Mutating an antibody against a bacterial DUF5049 domain-containing protein

Target, a bacterial DUF5049 domain-containing protein: MGIENLITDKIYRQIIVIRDSGVCNMFDLPRVQEEAYKKGYYELVVFLNEHKKEYAEFILTGKR

Starting antibody Fv (heavy chain H: and light chain L:, each numbered sequentially; unprefixed residues are the target's): VH: EVQLVESGGGLVKPGGSLKLSCAASGFTFSKYNMSWVRQSPEKRLEWVATIYNDGSHAYYPDSVKGRFTISRDNAKNTLYLQMSSLRSDDTAIYYCTREANIGPFFDYWGQGTILTVSS VL: DIVVTQSPKFMSTSAGDRVSITCKARQDVLLGLNWYQQKPGQSPKLLIYRDSIRYTGVPDRFTGSGSGTDFTLTISSVQSEDVADYFCQQSDFYYRTFGAGTKLELK

Modelled complex:
């Protein structure tokens, strides 16, 4: 049992910074990826490319 | 009150082109992603385009990619759909729709404008 | 790309009956399944979003349920104003796909 938690503390904080900034709709994945890249959040950029399902679950539920 | 009013539909021959417009009012247009959804004579609904609130990105299903271009003018509160290389199976009612900010679903719909592609 | 299969295509029922409409996706729906109502001569209107949340003004008799790949719209006591076509719609980060629709009629 158990899926490794792919949303690390670092990725979590980076998502929250972008969400709280209000610069884009968090459902607009390409815009979130662009904002992450601009901020130098490269771990998040990789996560969004590779783990879209886990990102979707997080933005819908708030649960890591 | 949110209102979306489409215009520009008509009768076009196969291979032709047509541009649809949608006038938006009652909300801050530049804060919302906007979409076009069409309904065939058989009543089937098909999403055909979405454009982000700032115009930075647009997405299409394979059925219309390369033939349709969605655009917006936020200064005029207007959404557009440029259609080219039209085929008989593009015949439909075309609805202007607003996407919600809390998910990719269509919370307001216009009354639609009719496109008929026929010889 | 995500195909959704909606059933039944047609439903004829009596006022007061409980009815259910199903929508099945080939893959997990990432960003929620939504339901629309289209009354005769009208544009579609949002009924349920994110599987089960009623849109503003939607009566309690409409209930959305399900998760993953299997979703149901239930009308607990059909009224005459519920005569309409009903459509499900899945969404992910790029695509939106509608079911083929269900026509609800009263006998």

All structures and binding effects here were computed rather than measured, and they may be mistaken.

1. H:N33L, in CDR-H1, ranked worse than the starting design. H:Asn33 had hydrogen-bonded to Asp28 in a target loop, which leucine's side chain cannot do. The mutant could not be placed reliably on the target, so any link to that lost bond is tentative.

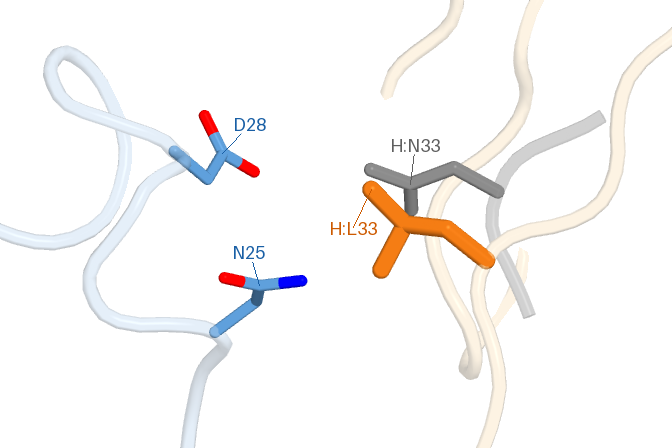
H:N33L near Asn25 and Asp28, with the old side chain gray, the new one orange and target residues blue. Only one of the repeated predictions is pictured each time, with dashes for its possible hydrogen bonds; some don't hold up in repeat predictions, and the text doesn't count them.

2. H:N33D was predicted to be helpful and became the current lead. The hydrogen bond to Asp28 gave way to two negative charges close together, normally a liability. H:Pro104 gained contact with Phe27, which may have compensated, but the contacts do not really explain the improvement.

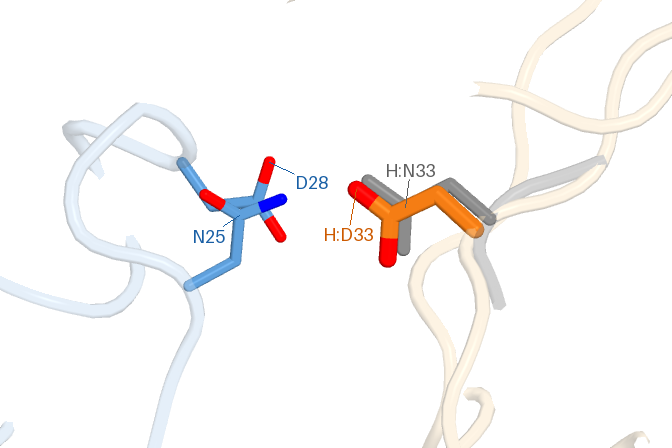
H:N33D with Asn25 and Asp28.

3. L:L30W, in CDR-L1, was computed to be strongly unfavorable. L:Leu30 had rested against Lys53 on a target helix, and with tryptophan no dependable binding arrangement emerged. The large double ring may not have fitted beside the helix.

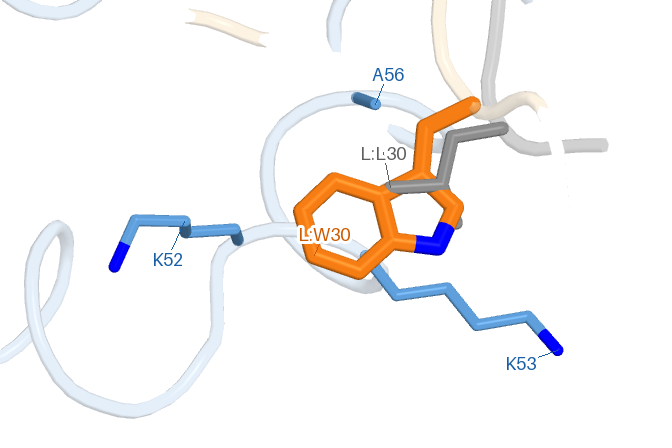
L:L30W with Lys52, Lys53 and Ala56.

4. With H:D54K, in CDR-H2, predicted affinity was far lower. H:Asp54 had formed a salt bridge with Arg31, whereas lysine found no stable partner. New contacts elsewhere, including an H:Asp33 hydrogen bond to Asn25, did not offset this, suggesting that Arg31 favors an opposite charge here.

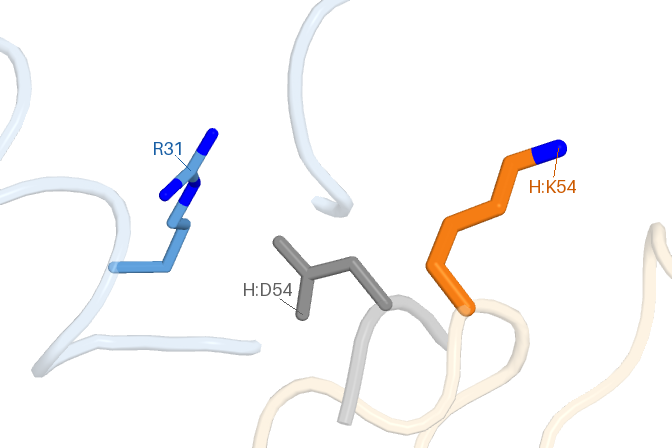
H:D54K with Arg31.

5. L:F93L, in CDR-L3, ranked far worse. The phenylalanine ring had nestled among Leu29, Lys52, Tyr55, Ala56 and Ile59, while the mutant's position on the target was uncertain. Leucine is also hydrophobic, but is probably too small to cover this largely nonpolar patch.

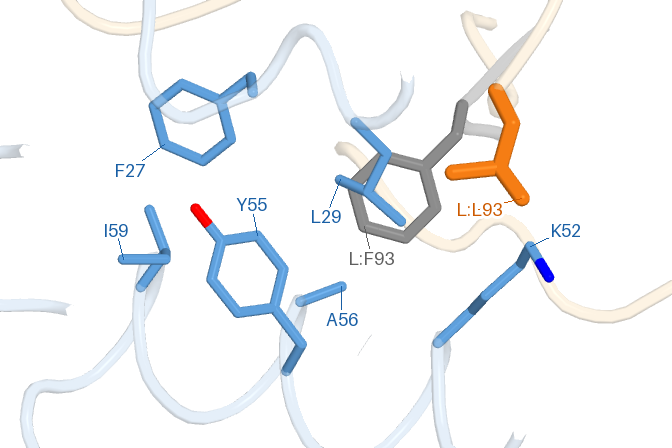
L:F93L with Phe27, Leu29, Lys52, Tyr55, Ala56 and Ile59.

6. H:P104F, in CDR-H3, was predicted to be very harmful. Proline had lain against Phe27, and phenylalanine reached Asp28 as well. H:Tyr52 and H:Asn53 gained hydrogen bonds, but H:His57 lost its hold on Arg31 and Glu34, and L:Asp28 lost its salt bridge to Lys53. The bulkier ring may have shifted the whole interface.

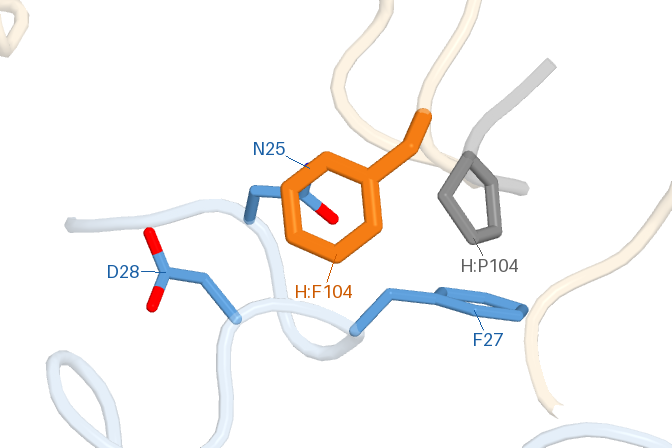
H:P104F with Asn25, Phe27 and Asp28.

7. For H:I102D, also in CDR-H3, predicted affinity was much lower. H:Ile102 had only grazed Phe27, and the aspartate mutant gave no trustworthy model of the complex. So faint an original contact does not account for so large a drop.

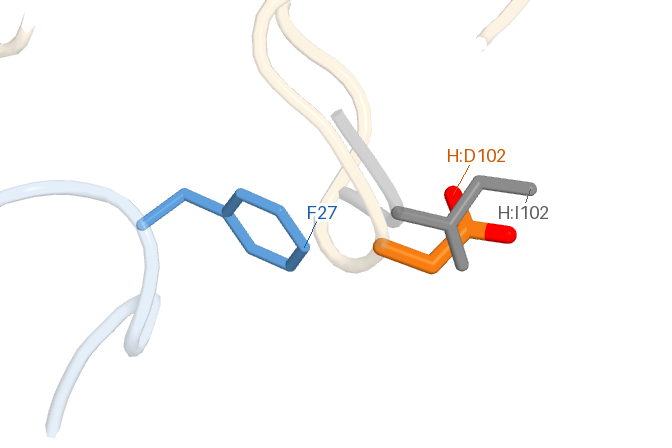
H:I102D with Phe27.

8. H:Y52S, in CDR-H2, ranked better and joined H:Asp33 in the current lead. Tyrosine had pressed against Asp28, Pro30 and Arg31, while serine only brushed Asp28 and Arg31. However, H:Asp33 now hydrogen-bonded to Asn25, and H:Asn53 to Arg31 and the Val23 backbone. Removing the ring may have let these neighbors settle against the target.

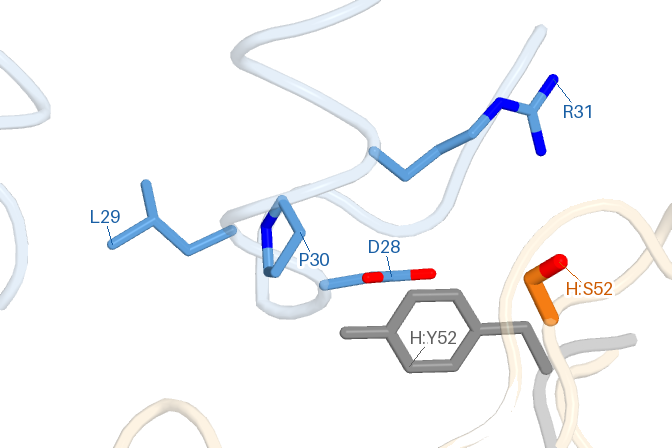
H:Y52S with Asp28, Leu29, Pro30 and Arg31.

9. H:H57D, in CDR-H2, was computed to be highly unfavorable. Histidine had leaned on Pro30, Arg31 and Glu34 along a target helix. Aspartate offered less surface for packing and put a negative charge near Glu34, which probably repelled it.

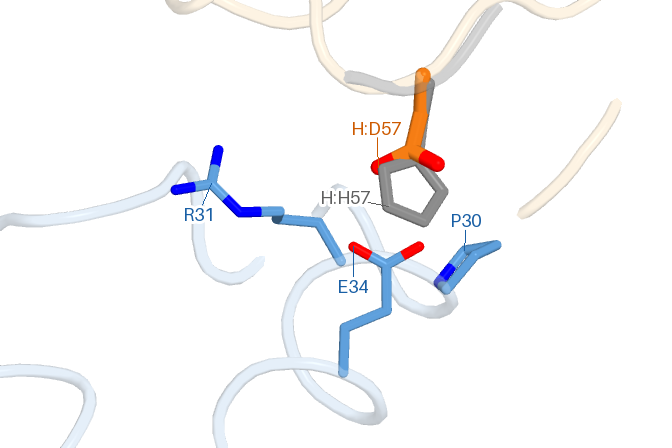
H:H57D with Pro30, Arg31 and Glu34.

10. Predicted affinity was lower with H:Y59F, again in CDR-H2. Phenylalanine kept tyrosine's contact with Pro30 but lost both the packing and the hydrogen bond with Asp28. Although H:Asp54 gained contact with Arg31, the missing hydroxyl seemed to matter more.

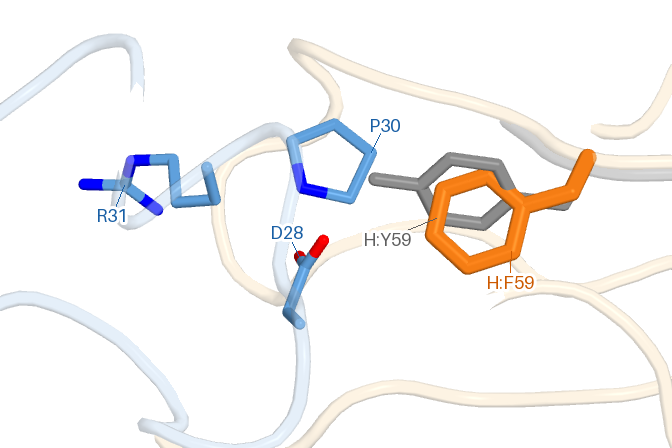
H:Y59F with Asp28, Pro30 and Arg31.

11. L:D28K, in CDR-L1, was predicted to be harmless but no help, and was not kept. Lysine placed a positive charge near Lys53. In the current lead, though, L:Asp28 had scarcely reached that residue, so there was probably little attraction to lose.

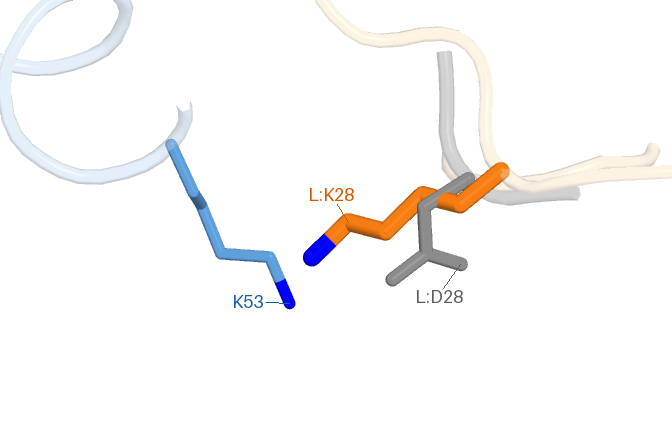
L:D28K with Lys53.

12. H:H57M ranked about level with the current lead, which kept its histidine. Methionine held on to Pro30 and Arg31 but not Glu34, and H:Asp54 came near the like-charged Glu35. Set beside the aspartate result, this suggested that uncharged packing suits position H:57 and that a ring is optional.

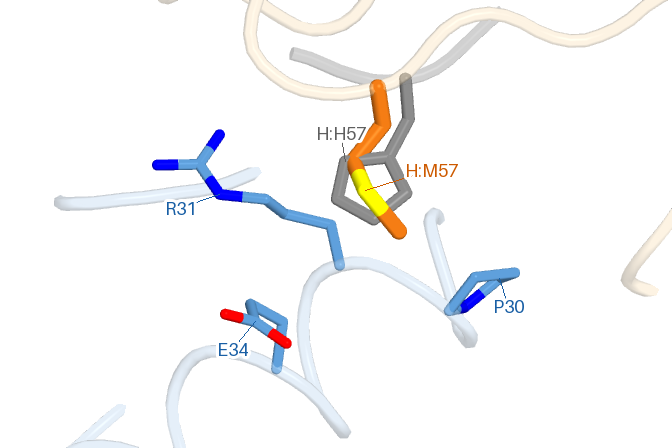
H:H57M with Pro30, Arg31 and Glu34.

13. L:L30T left predicted affinity essentially unchanged, and the leucine stayed. Packing against Lys53 was replaced by light contact with Ala56 and Leu60. This position apparently tolerated a smaller side chain far more easily than one as large as tryptophan.

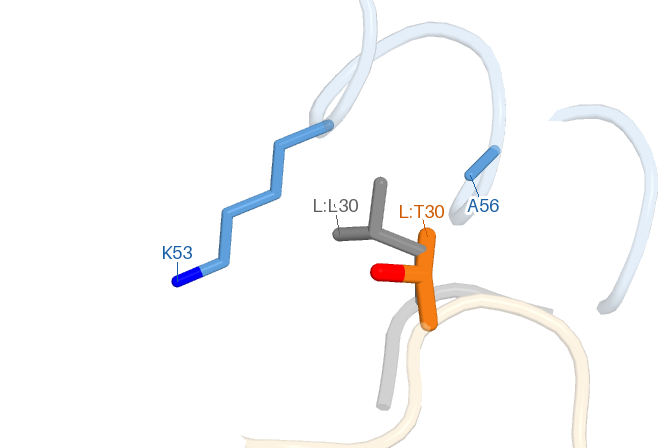
L:L30T with Lys53 and Ala56.

14. H:D33L was computed to be favorable and became the current lead. Aspartate had hydrogen-bonded to Asn25 but sat near the negative Asp28. Leucine packed against both without that repulsion, and H:Ser52 gained a hydrogen bond to Asp28, though H:Asn53 lost its bond to Arg31. This mutant differed from the first only by H:Y52S, so leucine's benefit appeared to depend on that mutation, perhaps for room or for a replacement partner for Asp28.

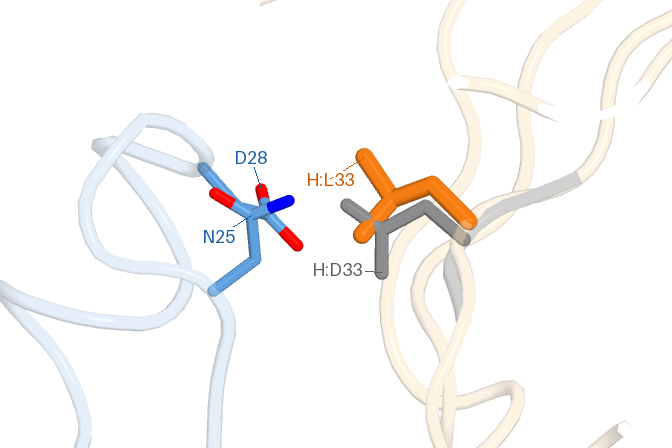
H:D33L with Asn25 and Asp28.

15. H:I102D, made on the new lead, was computed to be neutral and was not carried forward. Aspartate skimmed Phe27 just as isoleucine had, and the H:Ala100 backbone gained a hydrogen bond to Asn25. With H:Leu33 and H:Ser52 both present, the interface may have been secure enough to absorb a mutation that had earlier been costly.

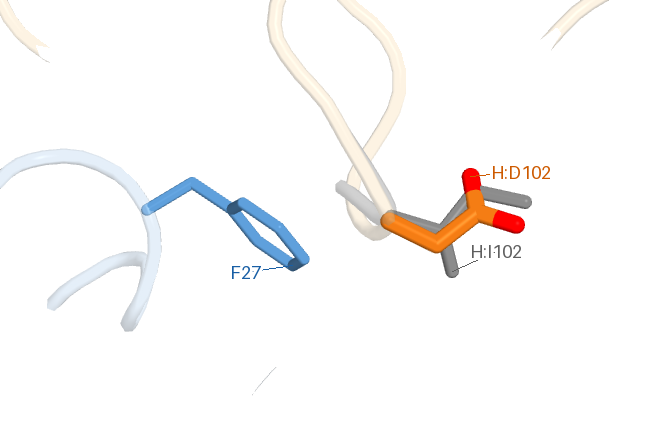
H:I102D with Phe27.

16. H:S52K ranked far worse. Serine had hydrogen-bonded to Asp28, and although lysine could in principle pair with that acid, no convincing complex was predicted. Its long, positive side chain may have been crowded here or repelled by Arg31.

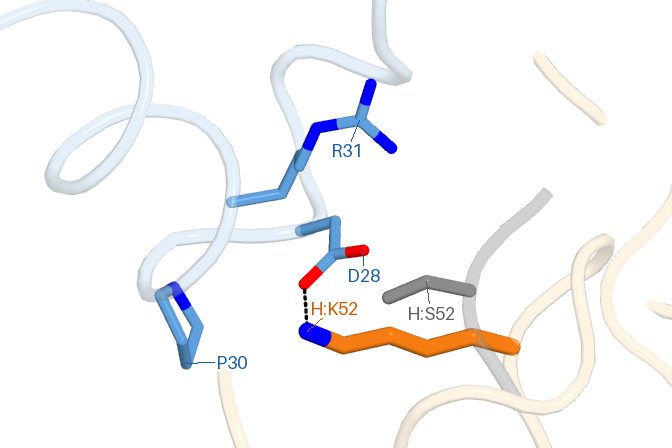
H:S52K with Asp28, Pro30 and Arg31.

The best design was mutant 14, which carried H:N33L and H:Y52S relative to the start. It ranked far better than the starting antibody, and its interface was predicted with confidence.

Final sequence: VH: EVQLVESGGGLVKPGGSLKLSCAASGFTFSKYLMSWVRQSPEKRLEWVATISNDGSHAYYPDSVKGRFTISRDNAKNTLYLQMSSLRSDDTAIYYCTREANIGPFFDYWGQGTILTVSS VL: DIVVTQSPKFMSTSAGDRVSITCKARQDVLLGLNWYQQKPGQSPKLLIYRDSIRYTGVPDRFTGSGSGTDFTLTISSVQSEDVADYFCQQSDFYYRTFGAGTKLELK

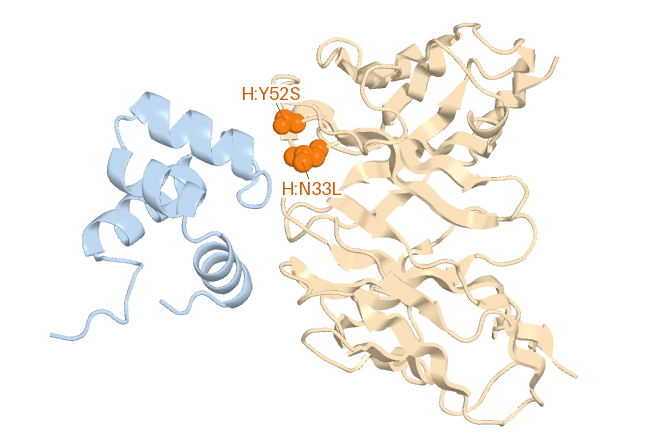
The final complex, with the target pale blue, the antibody pale orange and the side chains that differ from the start as orange spheres.

Around the target's Asp28 loop, the predictions favored small, uncharged hydrogen bonding from H:Ser52 and the hydroxyl of H:Tyr59, with leucine at H:33 once the serine was present. They also favored a compact proline at H:104 against Phe27, an acid at H:54 facing Arg31, and histidine or methionine at H:57 over Pro30 and Arg31.

In the light chain, they favored the aromatic ring of L:Phe93 on the patch around Leu29, Tyr55 and Ile59, and a modestly sized residue at L:30. L:Leu31, L:Arg50, L:Tyr94 and H:Asn53 also made contacts but were never varied. L:28 tolerated a charge reversal, while H:102 accepted aspartate only in the final background.

The changes to avoid, by these predictions, were large rings at L:30 or H:104, lysine at H:52 or H:54, an acid at H:57 beside Glu34, and loss of either the L:Phe93 ring or the H:Tyr59 hydroxyl.